# Varying a minibinder against a LAGLIDADG homing endonuclease domain

The target was a homing endonuclease LAGLIDADG domain-containing protein from Basidiomycota, and the binder was a 93-residue miniprotein.

Target sequence: MKNINTNIFHPPWVVGFIDGEGTFFIGLNPNKTMALGVQVQLQFSVTQHIRDVMLMNNLVNFFNAGYIAPDGTSKVQFRMRDFGQLENNLFPLLDQYPLMTQKRLDAEAFRKVHSMMKQGLHLTSTGLDEIRAIKSTMNRARMTGYKKS

Starting binder sequence: MSKAKRKPKKALEKAKKKLSPDVAAEVKKLIAKVEASDDDLDDVNVDVVKDDDGNDVYIFNFSPDGGIDKVNLQLIVTVSGDDVTIFPHKLRR

Co-folded model of the target and the binder:
């Protein structure tokens, strides 16, 4: 649910932050309690300089979700990792106000993995391999060019 | 299936080098008020960063699972000289 406080972001401005500073990250973390030894973790984040920490805290109010953490020595990061928060608080925003840059492709990949996880596919060897493949096409590969040598 | 019980105390010890008595007192008061509201604050993560002027910015994230997926309470504490400002944000459990 969107916060209606007038000193808080308008949705197009938040989507602009996401286009510029947002990151859709698929984590493949070792976890011995998982049958395949790997925990798939989804993280949406927005990074800004520490001087804007209160601006980032307003993202918590805007989404009614997520939290603020450091990102190195001079930056802070809004983070949303909760599976339900991603589905209920992030994805509806992006449906109504689509991203306008190459970051939209990352969001689509991220969202595909979220959907696969809802079906339990991340718990199968085949599904996990597909998630690895999706991750390899995101962010870093796109930023270094259209193909790797 | 046991839970880590000593994280809040250890987190405060880790931050103590940067936490003046005045900051520590104000944070302690706020935590006590929030704990009286029956929130689940068993775990806390404390981070400290420097702003452009060299001032400390403390970020306290309280959660049932140590701040991994869901935070129930966040305190951002800024210190500028003798001025301590606390920005609480309480999320639904």
């Amino acid at each position: 649910m969107k916060n209606i406080n007038t000193n808080i972001f308008h949705p197009p401005w938040v989507v602009g932050f996401i286009d510029g500073e947002g990151t859709f990250f698929i984590g493949l973390n070792p976890n011995k309690t998982m049958a395949l030894g790997v925990q798939v973790q989804l993280q949406f984040s927005v990074t800004q300089h520490i001087r804007d920490v209160m601006l980032m805290n307003n993202l918590v109010n805007f989404f009614n979700a997520g939290y603020i953490a450091p990102d190195g020595t001079s930056k802070v990061q809004f983070r949303m990792r909760d599976f339900g928060q991603l589905e209920n608080n992030l994805f509806p925003l992006l449906d109504q106000y689509p991203l306008m840059t190459q970051k939209r492709l990352d969001a689509e990949a991220f969202r595909k993995v979220h959907s696969m996880m809802k079906q339990g596919l991340h718990l199968t060897s085949t599904g996990l391999d597909e998630i690895r493949a999706i991750k390899s096409t995101m962010n870093r590969a796109r930023m270094t060019g259209y193909k790797k040598s | 299936m046991s839970k880590a019980k000593r994280k809040p105390k250890k987190a405060l010890e880790k931050a103590k080098k940067k936490l003046s008595p005045d900051v520590a007192a104000e944070v302690k008061k706020l935590i006590a008020k929030v704990e009286a509201s029956d929130d689940d604050l068993d775990d806390v993560n404390v981070d400290v960063v420097k702003d452009d002027d060299g001032n400390d910015v403390y970020i306290f994230n309280f959660s049932p699972d140590g701040g991994i997926d869901k935070v129930n309470l966040q305190l951002i504490v800024t210190v500028s000289g003798d001025d301590v400002t606390i920005f609480p944000h309480k999320l639904r459990r």

The site on the target included a helical surface (Val53, Met54, Asn57, Val60, Asn61), strand residues (Tyr67, Ile68, Pro70, Val76) and loop residues (Ile50, Arg51, Asn64 to Gly66, Arg81, Asp82).

All structures and binding effects described here were computed, not measured. Each design was made from the best one so far, called the template, and compared with it. The first template was the starting binder, which could not be placed reliably on the target.

## 1. D52E/Q74I

Scoring D52E/Q74I suggested poorer predicted binding than the template's. The replacements lengthened an acidic side chain in a binder loop and exchanged an amide for a branched hydrocarbon in strand 3. Neither binder had a dependable pose, so contacts could not explain the result.

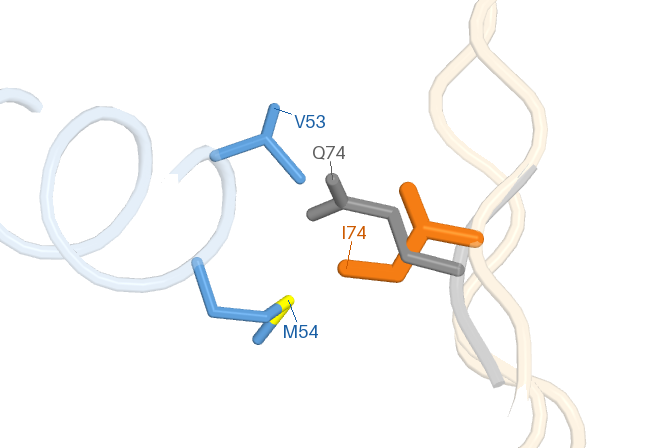
Q74I with target Val53 and Met54, the old binder laid onto the new pose, showing the old side chain in gray, the new in orange and target residues in blue. Only one of the repeated predictions is pictured each time, with dashes for its possible hydrogen bonds; some don't hold up in repeat predictions, and the text doesn't count them.

## 2. V57G/I59Y

The binder bearing V57G/I59Y was predicted to stick to the target less well than the template. Its strand 2 lost two β-branched residues, a type that generally favors strands, but the binding geometry remained uncertain.

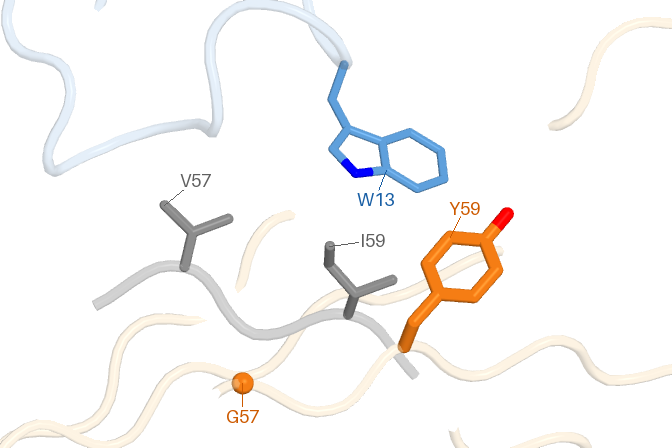
V57G/I59Y with target Trp13, the old binder laid onto the new pose.

## 3. Q74M/I76Y

The computed affinity conferred by Q74M/I76Y trailed that of the template. A flexible methionine and a bulky tyrosine entered binder strand 3, again with no reliable pose to interpret.

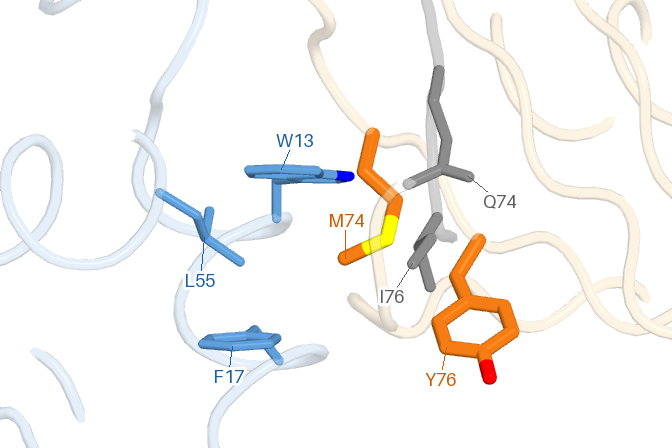
Q74M/I76Y with target Trp13, Phe17 and Leu55, the old binder laid onto the new pose.

## 4. D47Q

The D47Q variant was predicted to be a worse binder than the template. The replacement removed a negative charge from binder strand 1. No trustworthy contacts showed why this mattered, and the starting binder remained the template.

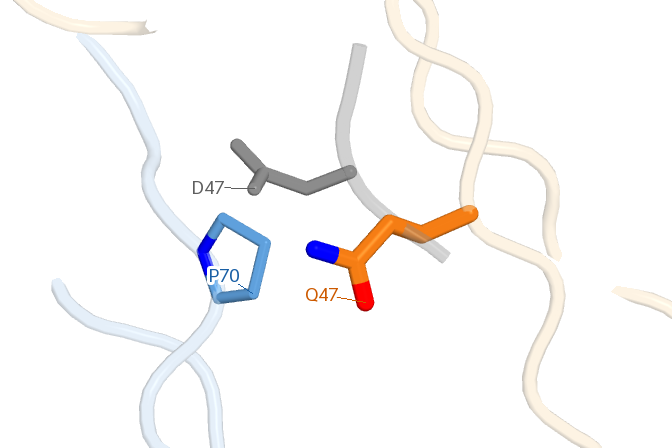
D47Q with target Pro70.

## 5. Q74I/H89Y

Scoring Q74I/H89Y suggested poorer predicted binding. The replacements made binder strands 3 and 4 more hydrophobic without producing a settled pose, and the cause of the loss was unclear.

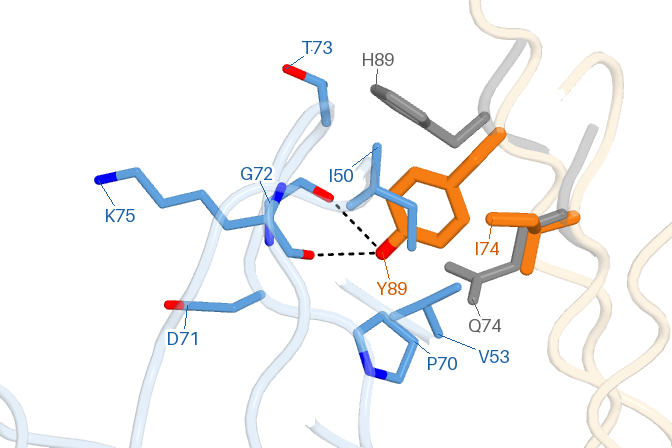
Q74I/H89Y with target Ile50, Val53 and Pro70 to Thr73, the old binder laid onto the new pose.

## 6. V71P

The binder bearing V71P was predicted to stick better than the template. It took up a defined pose, with Pro71, in a binder loop, resting against target Tyr67. Proline restricts the backbone and packs well against aromatic rings, and either property may have helped. This design became the template.

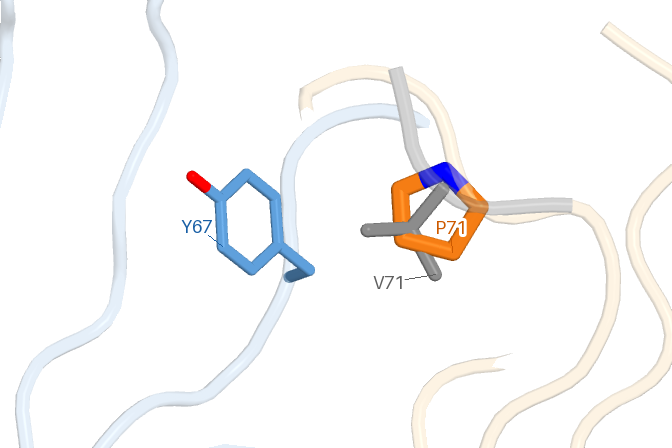
V71P with target Tyr67.

## 7. V57N

The modelled affinity conferred by V57N roughly equalled that of the template. In binder strand 2, asparagine lay against target Ile50 as valine had. Elsewhere, binder Val49, Ile59 and Phe87 gained packing with target Val76, Pro70 and Asn57, respectively, while binder Gln74 and His89 lost hydrogen bonds to target Asn57 and Asn61. These shifts may have offset one another. The replacement was not kept.

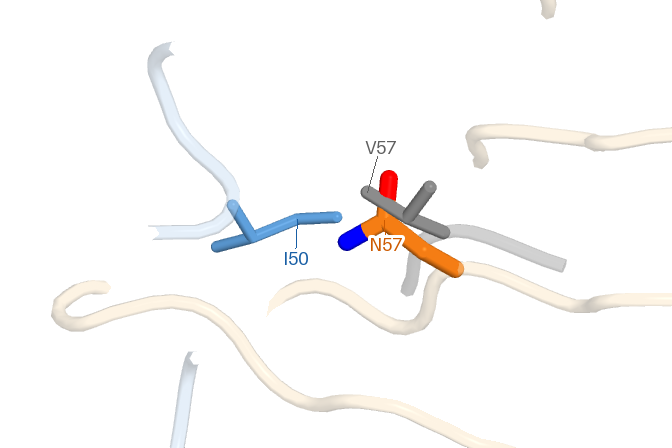
V57N with target Ile50.

## 8. I68G/H89F

The I68G/H89F variant was a worse binder than the template in the prediction, and its pose became uncertain. In the template, binder loop residue Ile68 only grazed target Tyr67, while His89 in strand 4 packed against target Asn57 and hydrogen-bonded to target Asn61. Phenylalanine lacks histidine's polar ring atoms, and glycine can loosen a loop, so either could have contributed.

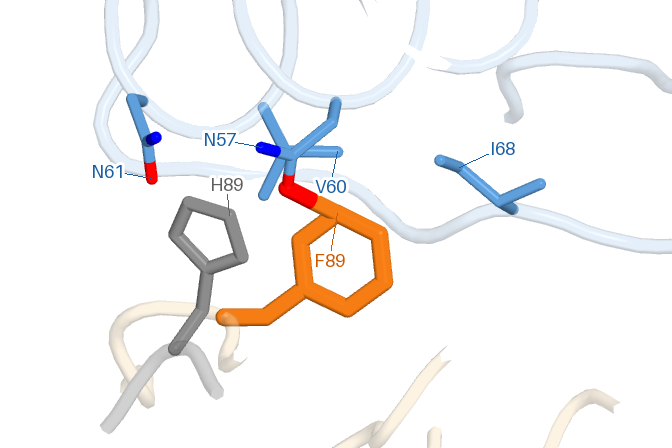
H89F with target Asn57, Val60, Asn61 and Ile68.

## 9. D47F/R93T

Scoring D47F/R93T pointed to weaker predicted binding. Binder Asp47 had rested on target Pro70, and the binder's terminal Arg93 had hydrogen-bonded to the backbone of target Gly66. Threonine may have been too short to reach, or phenylalanine too bulky, but the variant could not be placed well enough to tell.

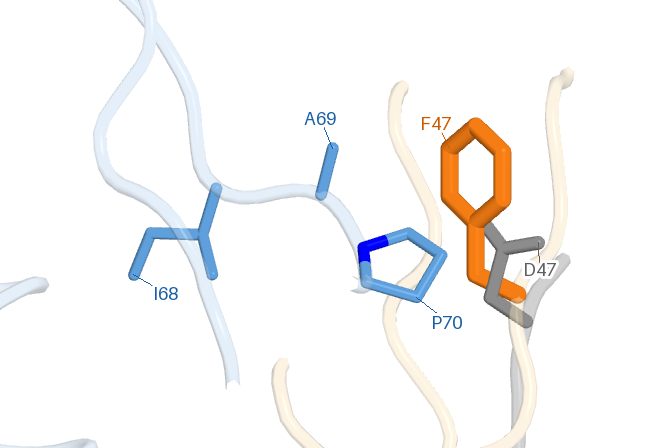
D47F with target Ile68, Ala69 and Pro70.

## 10. I59V/K70Q

The binder bearing I59V/K70Q was expected to stick far less well than the template. Binder Ile59 had packed against target Ile68 and Ala69, and binder loop residue Lys70 against target Asp82. The variant had no reliable pose. Trimming a hydrophobic contact and removing a positive charge beside an acid were both plausible causes.

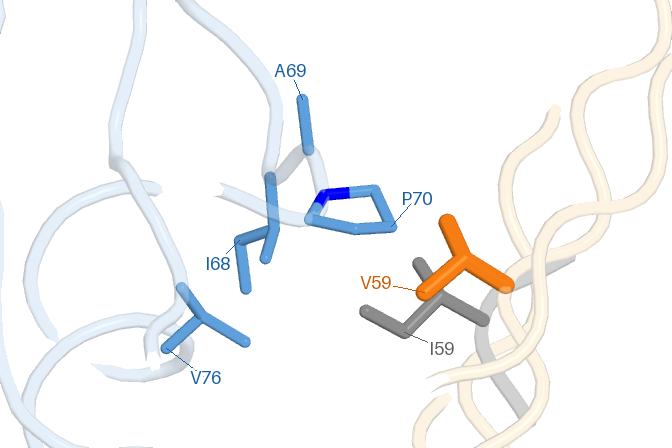
I59V with target Ile68, Ala69, Pro70 and Val76.

## 11. V49F

The predicted affinity conferred by V49F fell far below that of the template. Val49, in binder strand 1, had nestled among target Ile50, Pro70 and Ser74. With phenylalanine the defined pose was lost, suggesting that this space could not accommodate a large ring.

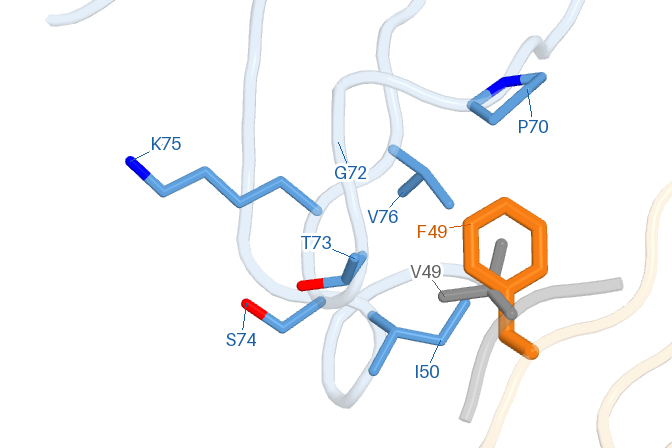
V49F with target Ile50, Pro70 and Gly72 to Val76.

## 12. F87L/P88G

The F87L/P88G variant was predicted to be a far better binder than the template. In binder strand 4, Phe87 had contacted target Met54, whereas Leu87 reached both Val53 and Met54. Binder Pro88 had made no lasting contact, and Gly88 only brushed target Asn57.

Elsewhere, binder Ile59, Asp69 and Gln74 gained packing with target Pro70, Asp82 and Tyr67, respectively. Hydrogen bonds from the binder's Lys50 backbone to target Ser74 and from its His89 to target Asn61 were lost. Leucine may have fitted the helix better, and removing proline, which disrupts regular strand hydrogen bonding, may have let the sheet settle. Their effects were not separated, and both entered the template.

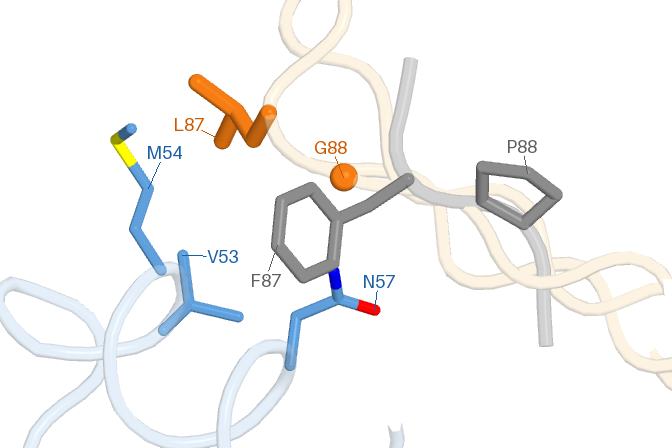
F87L/P88G with target Val53, Met54 and Asn57, the old binder laid onto the new pose.

## 13. I59A

Scoring I59A suggested far poorer predicted binding. Binder Ile59 had lain across target Ile68 and Pro70, and with alanine the pose became unreliable. This single replacement isolated the importance of position 59, where a methyl group was probably too small to cover the target's nonpolar strand surface.

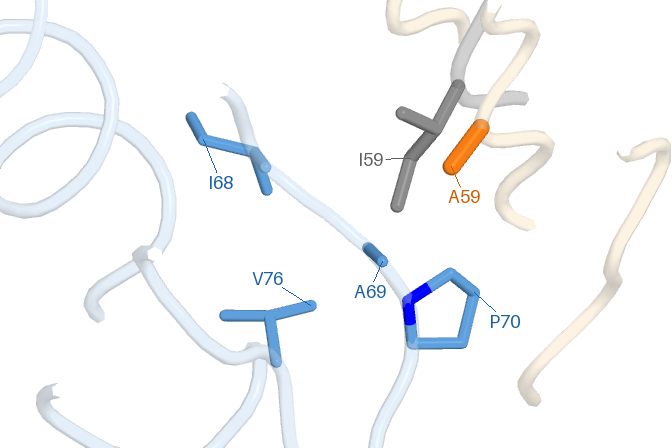
I59A with target Ile68, Ala69, Pro70 and Val76.

## 14. K70P/H89Y

The binder bearing K70P/H89Y was predicted to stick far less well than the template. Binder Lys70 had formed a salt bridge with target Asp82, whereas Pro70 packed against target Gln85. Binder Tyr89 made backbone hydrogen bonds to target Asn57 and Asn61, which His89 had only skimmed.

Binder Ile59 also lost its packing with target Pro70, and target Tyr67 lost both its packing with binder Asn61 and its hydrogen bond with binder Asp69. Proline may have distorted the loop as well as removing its charge, although tyrosine could have shared the responsibility.

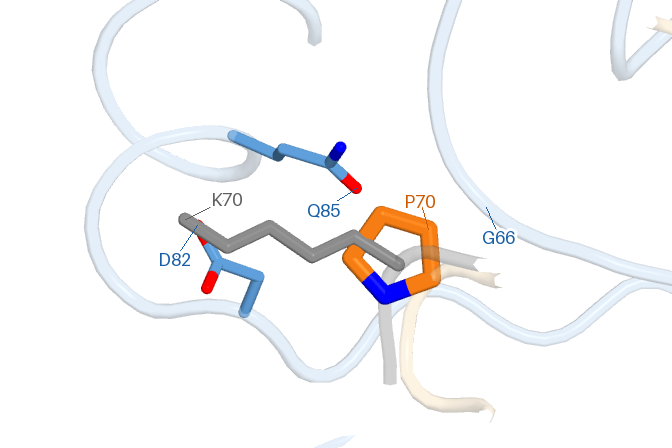
K70P with target Gly66, Asp82 and Gln85.

## 15. D69Y/R92L

The computed affinity conferred by D69Y/R92L about matched that of the template. Binder loop residue Asp69 had hydrogen-bonded to target Tyr67 and formed a salt bridge with target Arg81. Tyrosine gave these up for a hydrogen bond to target Gln41, while still packing against target Arg81 and Asp82.

In binder strand 4, Arg92 had lightly touched target Asn64 to Gly66 and Gln85, whereas leucine settled against Asn64. Binder Asn61 lost its packing with target Tyr67. Gains and losses may have balanced, and the template was retained.

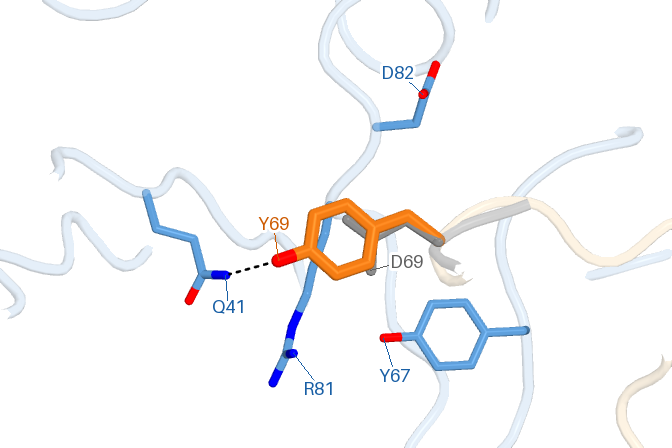
D69Y with target Gln41, Tyr67, Arg81 and Asp82.

## 16. D47L/R92Y

The D47L/R92Y variant was modelled as a worse binder than the template. Binder Leu47 kept aspartate's contact with target Pro70 and added Ala69. Binder Tyr92 packed against target Ala65 and hydrogen-bonded to the backbone of target Gly66. However, binder Val49 and Val57 lost packing with target Ser74 and Ile50, and binder Gln74 lost its hydrogen bond to target Asn57. Local gains apparently came at a cost to the wider fit.

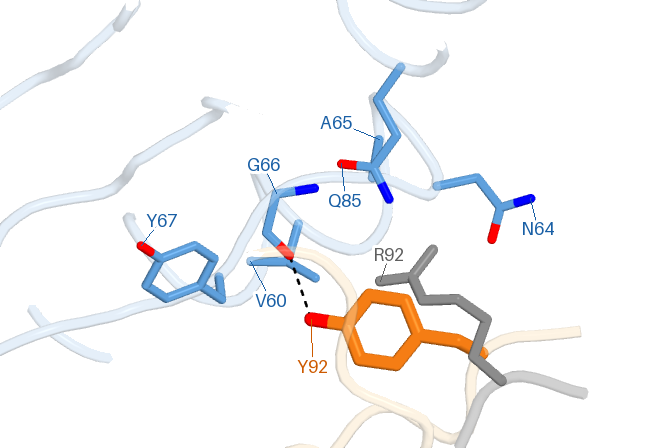
R92Y with target Val60, Asn64 to Tyr67 and Gln85.

## 17. Q74V/R92I

Scoring Q74V/R92I suggested better predicted binding. Binder Gln74 had packed against target Tyr67 and Ile68 and hydrogen-bonded to target Asn57 and the Ile68 backbone. Valine gave up those bonds and packed against target Val60 and Tyr67. Binder Ile92 replaced arginine's glancing contacts with packing against target Asn64 and Ala65.

Binder Val49, Asp69 and Leu87 lost packing with target Ser74, Asp82 and Val53, respectively. The fit of the new aliphatic side chains may have outweighed these losses, but neither was tested alone. Both were carried forward.

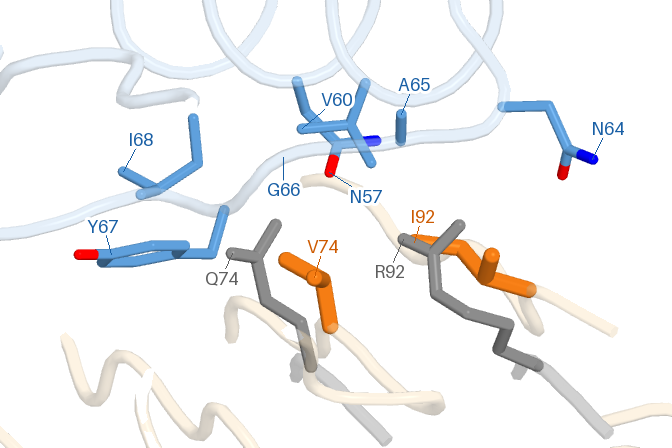
Q74V/R92I with target Asn57, Val60 and Asn64 to Ile68.

## 18. D51N/D52P

The binder bearing D51N/D52P was predicted to stick about as well as the template. Binder position 51, in strand 1, made only slight contact with target Ile50 in either form. In the adjoining loop, binder Asp52 had formed a salt bridge with target Arg51, whereas proline lay against target His49. Binder Val49 gained packing with target Ser74 and Val76, while binder Val74 lost it with target Val60. The salt bridge thus seemed replaceable, and the template stayed unchanged.

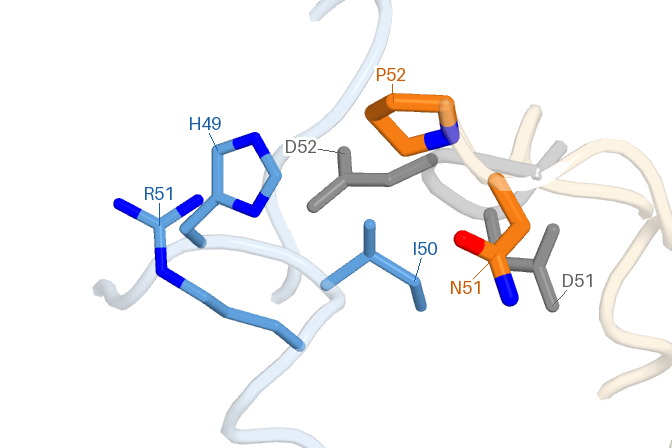
D51N/D52P with target His49, Ile50 and Arg51.

## The resulting binder

The best variant overall was design 17, carrying V71P/Q74V/F87L/P88G/R92I. It had a confidently modelled interface and was predicted to bind far better than the starting binder.

Final sequence: MSKAKRKPKKALEKAKKKLSPDVAAEVKKLIAKVEASDDDLDDVNVDVVKDDDGNDVYIFNFSPDGGIDKPNLVLIVTVSGDDVTILGHKLIR

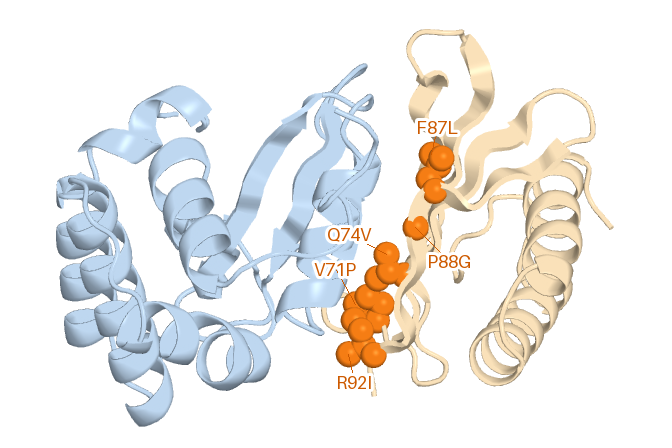
The whole final complex, with the target in pale blue, the binder in pale orange and side chains that differ from the start as orange spheres.

## What this target wants from a binder

The predictions favored a sheet presenting medium-sized aliphatic side chains. Binder Val49 and Ile59 covered target Ile50, Ile68 and Pro70, while binder Val74, Ile76 and Leu87 met the target helix from Val53 to Val60. Binder Ile92 extended this surface to target Asn64 and Ala65. The gains involving positions 74, 87, 88 and 92 all came in pairs, so individual preferences there were less certain.

Around target Tyr67, the predictions favored proline at binder position 71, with binder Asn61 and Asp69 also contacting that tyrosine. Binder Asp69 and Lys70 complemented the charges of target Arg81 and Asp82. Binder positions 51, 52, 57 and 69 tolerated the replacements made in designs 7, 15 and 18.

The clearest things to avoid were a large ring at binder position 49 and a small side chain at 59, each enough alone to weaken predicted binding greatly. Every design that replaced binder Asp47, Lys70 or His89 also fared worse, usually alongside another replacement, so the predictions more tentatively favored keeping those residues.